Client: The target is thioredoxin from Oscillatoriales: MTANPIDLTTESFKSEVIESTDPVLVDFFAPWCGPCRVMNPLVATIAQDYAGVLKVAKLNVDDAPAIASQYKITAIPSLLVFRNGEVIEHLPGLISQAKLKERLQSLGLAPTALV

The starting binder is a nanobody: QVQLQESGGGLVQAGGSLRLSCAASGGTSSILTMAWFRQAPGKAREFAAGINDGGSRTDYEDSVKGRFTISRDNAKNTMYLQMNSLKPEDTAVYYCAATDLSLWRLKGLESDFGYWGKGTQVTVSS

Backbone model:
Amino acid sequence: MTANPIDLTTESFKSEVIESTDPVLVDFFAPWCGPCRVMNPLVATIAQDYAGVLKVAKLNVDDAPAIASQYKITAIPSLLVFRNGEVIEHLPGLISQAKLKERLQSLGLAPTALV
Amino acid sequence: QVQLQESGGGLVQAGGSLRLSCAASGGTSSILTMAWFRQAPGKAREFAAGINDGGSRTDYEDSVKGRFTISRDNAKNTMYLQMNSLKPEDTAVYYCAATDLSLWRLKGLESDFGYWGKGTQVTVSS
């Protein structure tokens, strides 16, 4: 059980997110953003709890401004869920763990109970 | 409720300088991004300058870049706009704006900002 969020780059975004066979939750963040740092433990918990059914990744918007602009990121943090290369959920701002799990369940995703 | 109060406006000759202040008050503040907007007579209100949570990133409307400097002092809950080399076209009501969002693109839309001051008049004579 080594499900940690994947650190994305501009170069890896297509293969890790767009071409992924699993759904992908992407945390759009920046290092200077205080609320983004508050979100970090939540994102790590989701990566662990959804291992095997949801890929969890992080994208520093300062390193990949074109991707952030393509997906219309204006506020950070923003969580986007991708399925089959398309955005199926866009959650701007801080969100509670309970609310995020509720939104993931509405998309047909549930935590793994395997361990 | 967050309240924003501008000060420092006035009449100045072209080529002169003014320093605007925006003091924030009203309970526990989660103000993150702050900005100055301005509205010239007969025109829409437009973004002039913005500053991020900690003050490390700033952005400016092109016509003021190099002449205006935005800053903030979070210990005092106050934002500043140093306006140098003022031109008659800088004549406007200047509004302080704030949001509880951390905006990645600091040149934000009016709709991104939930808190507004009443404005301070800046008049630049030729």

Where do they meet?

Consultant: At a target patch that includes the loop bearing Trp32 and Cys33, the stretch from Val61 to Ser69, and the loop from Ile73 to Ile76. The structures are predicted, and every verdict on binding is computed from them rather than measured. Numbering runs sequentially along each chain, without an antibody scheme.

The binder's Leu32 in CDR1 rests on target Pro35, and its Arg57 in CDR2 on target Trp32. In CDR3, Leu101 and Leu103 lie against target Ala75, while Ser102 makes a backbone hydrogen bond with target Ile76. Binder Trp104 contacts the target's Val61, Pro65, Ala68 and Ile76, and hydrogen bonds to its Asp62 and Thr74 backbone. Each round is compared with the baseline, the best design so far.

Client: What does S56R do in CDR2?

Consultant: It is predicted to weaken binding greatly. Binder Ser56 has no stable contact with the target, yet with arginine the complex cannot be modelled reliably. Lost contacts do not explain this, though a long, charged side chain may disturb the loop.

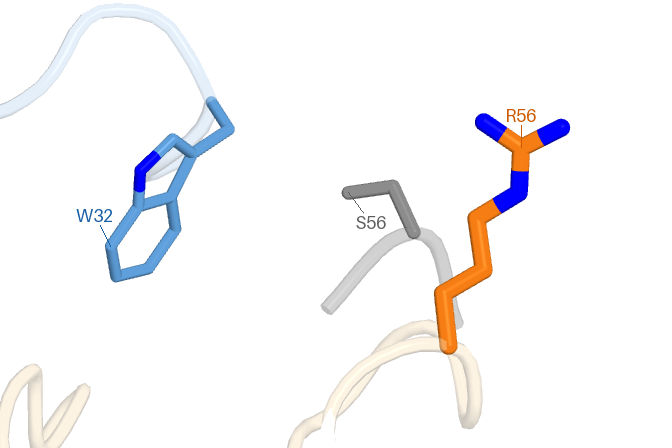
S56R near target Trp32, with the old side chain gray, the new one orange and target residues blue. These views use one predicted model apiece and draw its polar contacts as dashes; a bond that most other predictions lack is treated as absent in the text.

Client: And L103S in CDR3?

Consultant: Affinity is expected to fall sharply. Binder Leu103 lies against target Ala75, and serine leaves no trustworthy binding arrangement. A small polar group probably cannot replace leucine's hydrophobic bulk.

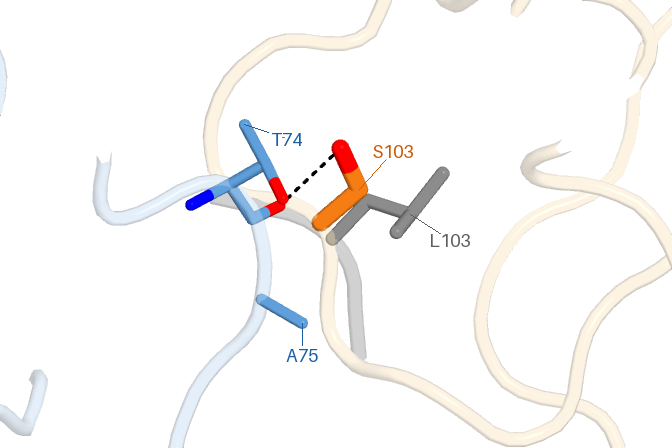
L103S with target Thr74 and Ala75.

Client: What about S102T, next door?

Consultant: This mutation is predicted to be helpful and joins the baseline. Threonine keeps serine's packing and backbone bond with target Ile76 and also reaches target Trp32 and Cys33, plausibly through its extra methyl group. Elsewhere, binder Asp112 gains a hydrogen bond to target Thr74, while binder Arg57 leaves Trp32.

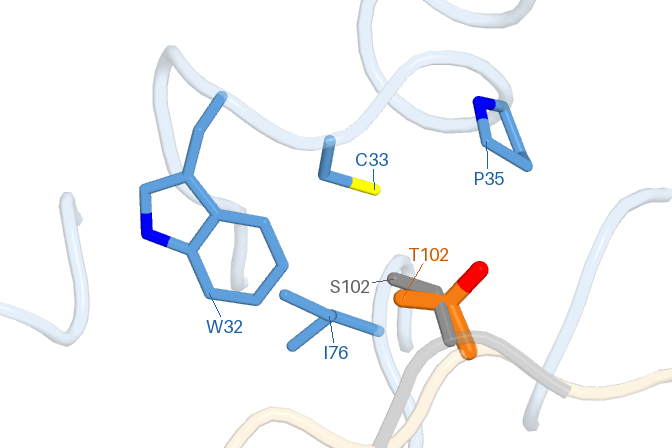
S102T with target Trp32, Cys33, Pro35 and Ile76.

Client: How does G108Y fare?

Consultant: It is expected to reduce affinity. Binder Gly108 only grazes target Thr74, and tyrosine makes the placement of the binder uncertain. CDR3 may lack room for a ring here, or need glycine's flexibility.

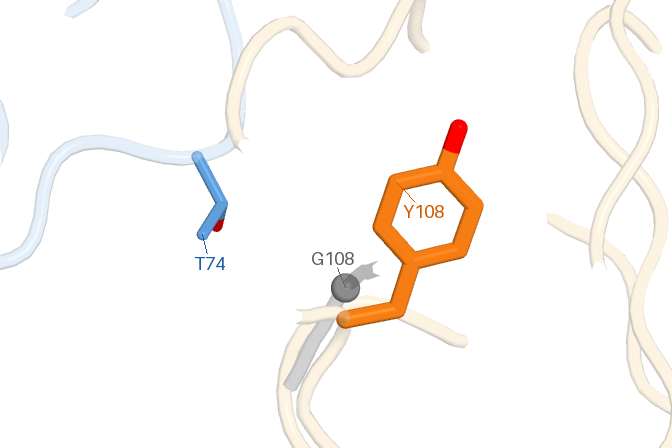
G108Y laid onto the earlier design's pose, with target Thr74.

Client: Suppose we make W104Y.

Consultant: Binding is predicted to weaken. Tyrosine retains the backbone bond with target Thr74 and contact with target Val61 and Ile76, and adds a hydrogen bond to the Val61 backbone. But it loses target Pro65 and Ala68, which suggests that tryptophan's broader ring covers this nonpolar surface better.

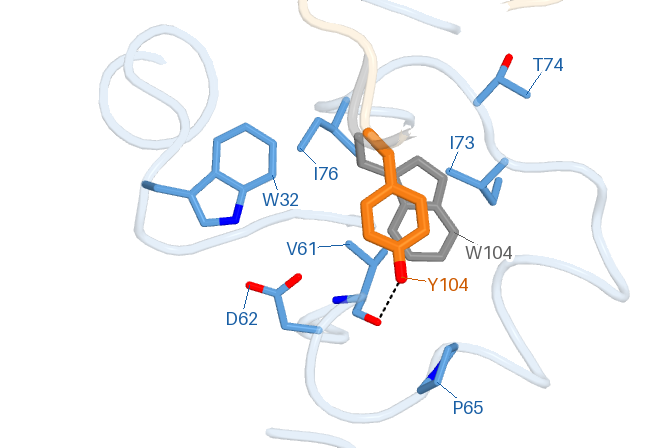
W104Y with target Trp32, Val61, Asp62, Pro65, Ile73, Thr74 and Ile76.

Client: What comes of L101F+D112N+G114D?

Consultant: Together they are expected to enhance affinity, and all enter the baseline. Binder Phe101 keeps leucine's contact with target Ala75 and extends to target Gly93, where the lack of a side chain could let a flat ring lie close. Binder Asn112 merely brushes target Thr74, losing aspartate's hydrogen bond, and binder position 114 makes no lasting contact either way. The binder's Arg57 returns to target Trp32, and its Leu103 loosens from Ala75. No single mutation can be credited.

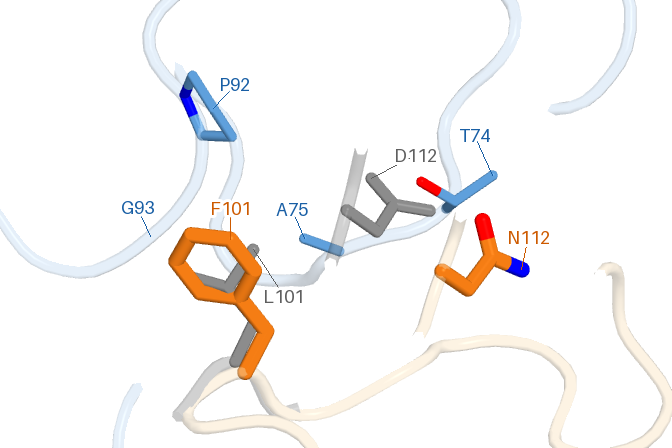
L101F and D112N with target Thr74, Ala75, Pro92 and Gly93.

Client: Back in CDR2, what about R57P?

Consultant: It is predicted to be very harmful. Proline still touches target Trp32, as arginine does, and binder Leu103 regains target Ala75, so the contacts do not explain it. Proline may strain the backbone, and it lacks the positive charge that can favor an aromatic face.

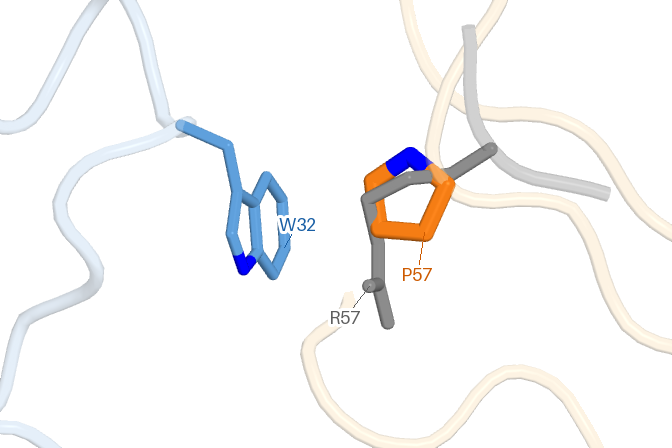
R57P with target Trp32.

Client: And L103F?

Consultant: A large drop in affinity is expected. In this baseline, binder Leu103 only skims the target's Trp32, Thr74 and Ala75, yet phenylalanine yields no dependable complex. Since serine also fares badly, the position seems to need leucine's shape as well as its hydrophobicity.

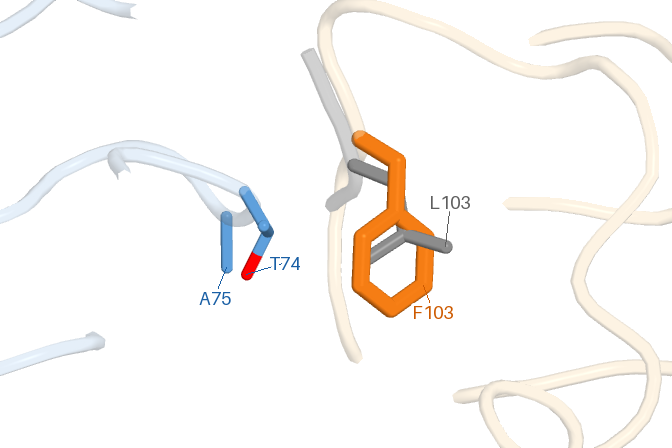
L103F with target Thr74 and Ala75.

Client: What happens with N52Y in CDR2?

Consultant: It is predicted to weaken binding. Binder Asn52 scarcely meets target Trp32, whereas tyrosine settles against it, as does binder Asp53. Meanwhile, binder Trp104 trades its hydrogen bond with target Asp62 for packing and a hydrogen bond at the Ile73 backbone. The contacts offer no clear cause, and adding them evidently does not guarantee a gain.

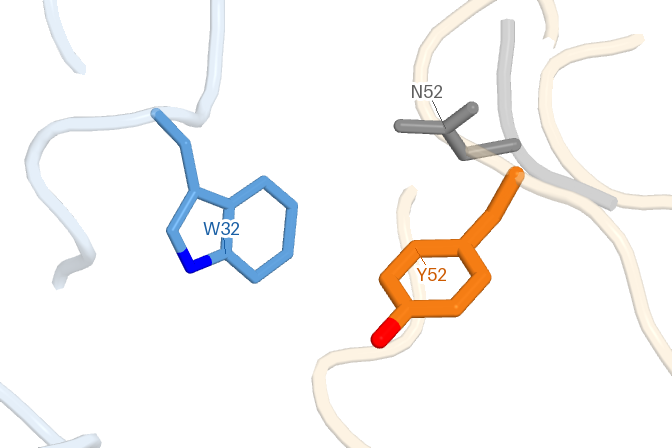
N52Y with target Trp32.

Client: How does W104Y do on the current baseline?

Consultant: Again, it is predicted to be harmful. Tyrosine bonds to the target's Val61 and Thr74 backbones, but gives up packing with target Pro65, Ala68 and Ile76 and the hydrogen bond to Asp62. The smaller ring appears to leave the patch underfilled.

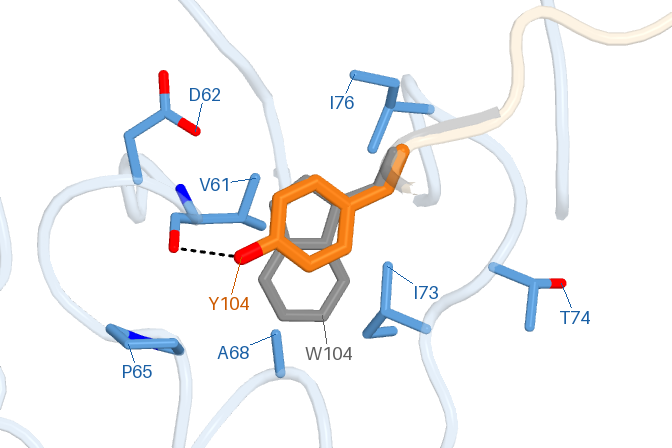
W104Y with target Val61, Asp62, Pro65, Ala68, Ile73, Thr74 and Ile76.

Client: And its neighbor, with R105G?

Consultant: That is expected to reduce affinity severely. Binder Arg105 lightly touches target Pro65 and Ser69, while glycine just grazes target Thr74. Such faint contacts hardly account for the loss, but glycine may make the loop too flexible beside binder Trp104.

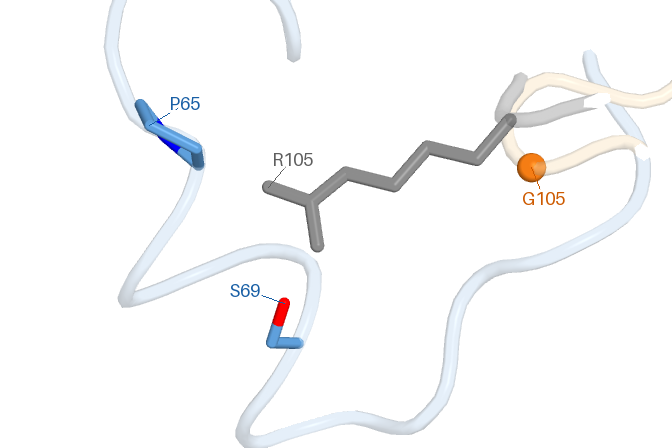
R105G with target Pro65 and Ser69.

Client: What does F113L do, further along CDR3?

Consultant: It is predicted to strengthen binding, so it is carried forward. Neither side chain holds a contact with the target, so the effect is presumably indirect, through loop positioning. Binder Asp53 now lies against target Trp32 and hydrogen bonds to the target's Gly34 backbone. Binder Trp104 switches its hydrogen bond from target Asp62 to the Ile73 backbone.

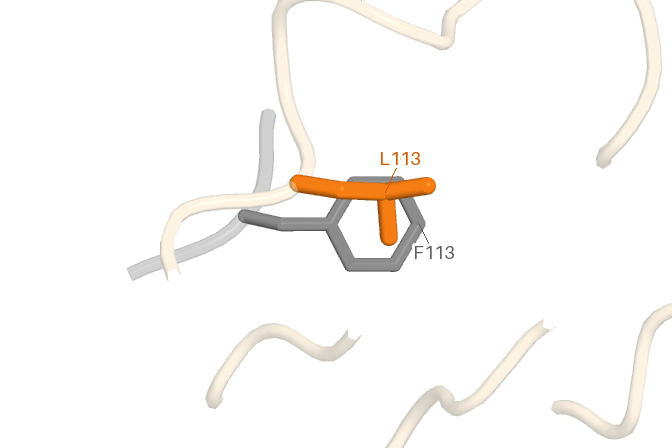
F113L, with no target residue close enough to be drawn.

Client: What about D53V?

Consultant: Affinity is expected to decline. Binder Asp53 nestles against target Trp32 and Cys33 and bonds to the Gly34 backbone, and valine keeps none of this. Its nonpolar side chain cannot accept a hydrogen bond.

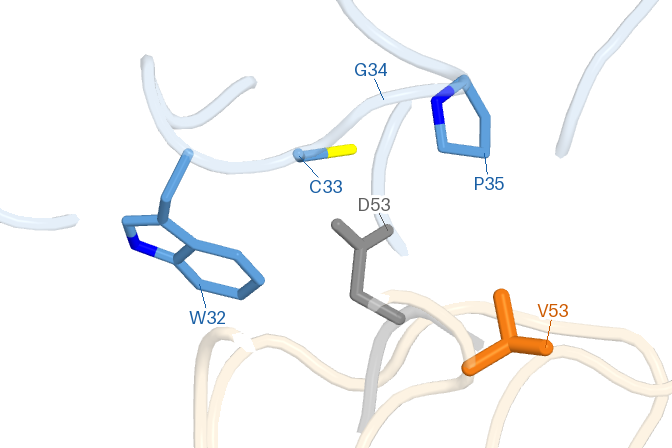
D53V with target Trp32, Cys33, Gly34 and Pro35.

Client: And D53T?

Consultant: This one is predicted to be strongly harmful. Threonine loses the same contacts despite its hydroxyl, so polarity alone seems insufficient. Aspartate's charge and reach probably suit the exposed backbone at the start of the target's helix better than either branched replacement.

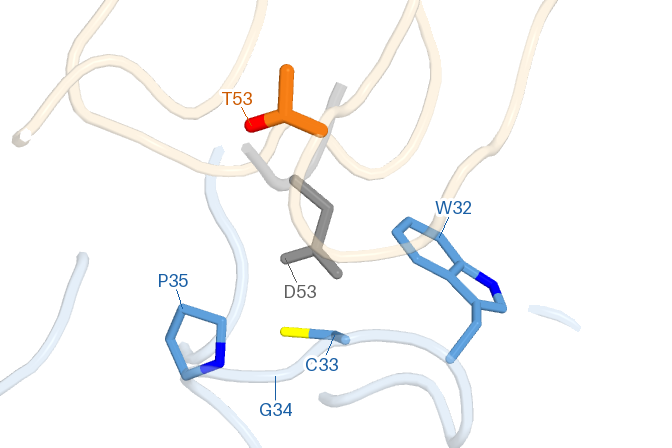
D53T with target Trp32, Cys33, Gly34 and Pro35.

Client: How does L109S turn out in CDR3?

Consultant: It is expected to enhance affinity and becomes part of the baseline. Binder Leu109 leans on target Thr74, a contact serine drops. Binder Trp104 recovers its hydrogen bond to target Asp62, giving up its Ile73 contacts and its packing against Thr74. Less bulk may let the loop seat better, though the Asp62 bond is unlikely to be the whole story, since F113L is favored despite losing it.

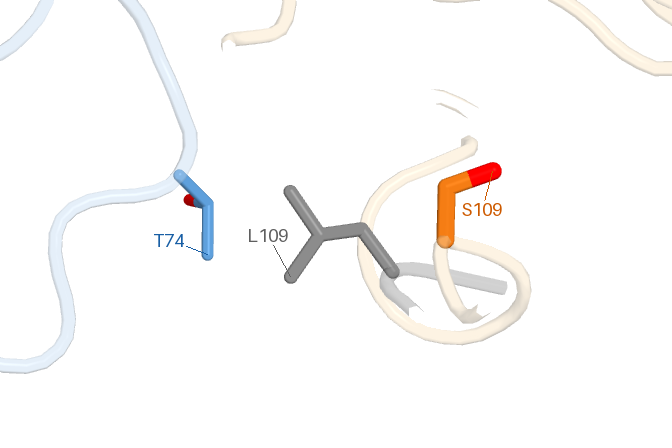
L109S with target Thr74.

Client: What about W104L?

Consultant: The mutation is predicted to weaken binding. Leucine keeps target Val61 and the backbone bond with Thr74, but misses Pro65 and Ala68 and cannot hydrogen bond to Asp62. Binder Asp53 also slips off target Trp32. As with tyrosine, a smaller side chain seems unable to span the patch.

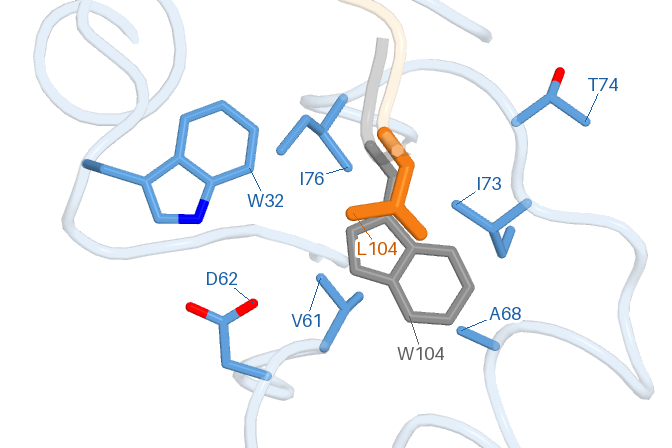
W104L with target Trp32, Val61, Asp62, Ala68, Ile73, Thr74 and Ile76.

Client: And L103P?

Consultant: Binding is predicted to weaken drastically. Binder Leu103 makes only glancing contact with the target's Trp32, Thr74, Ala75 and Ile76, but proline leaves no credible pose. It may distort the backbone between binder Thr102 and Trp104, which both hydrogen bond to the target's main chain.

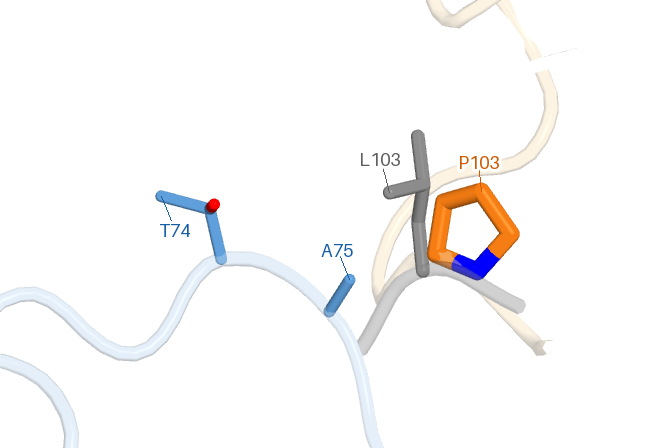
L103P with target Thr74 and Ala75.

Client: Which design comes out best overall?

Consultant: The one carrying L101F+S102T+L109S+D112N+F113L+G114D. It has a confidently modelled interface and is predicted to bind far more strongly than the starting nanobody.

Its sequence is: QVQLQESGGGLVQAGGSLRLSCAASGGTSSILTMAWFRQAPGKAREFAAGINDGGSRTDYEDSVKGRFTISRDNAKNTMYLQMNSLKPEDTAVYYCAATDFTLWRLKGSESNLDYWGKGTQVTVSS

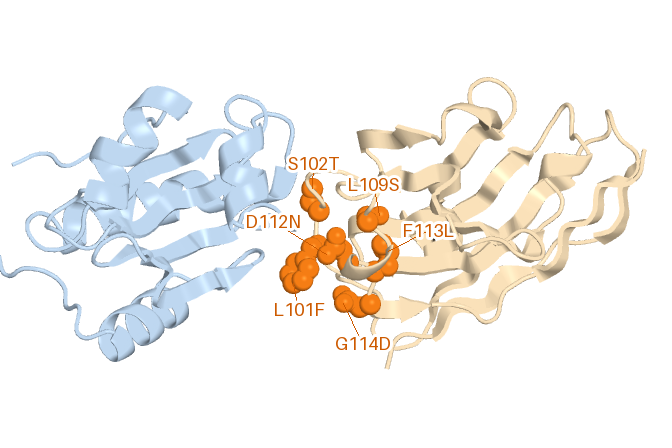
The whole final complex, with the target pale blue, the binder pale orange and side chains that differ from the start as orange spheres.

Client: So what does this target want from a binder?

Consultant: The predictions favor a CDR3 that pairs its backbone with target Thr74 and Ile76. At binder position 104 they favor tryptophan, broad enough to cover target Val61, Pro65 and Ala68 while donating a hydrogen bond to Asp62. At 102, threonine adds compact packing against target Trp32 and Cys33. Binder Phe101 covers target Ala75, Pro92 and Gly93, and binder Asn112 meets Thr74, although neither mutation is tested alone.

In CDR2, they favor aspartate at 53 to engage the target's Gly34 backbone, and arginine at 57 against target Trp32. Binder residues with little direct contact matter too: leucine is preferred at 103 and 113, arginine at 105 and serine at 109.

In the binder, they argue against smaller side chains at 104, valine or threonine at 53, proline at 57 or 103, other departures from Leu103, glycine at 105, and added bulk at 52, 56 or 108.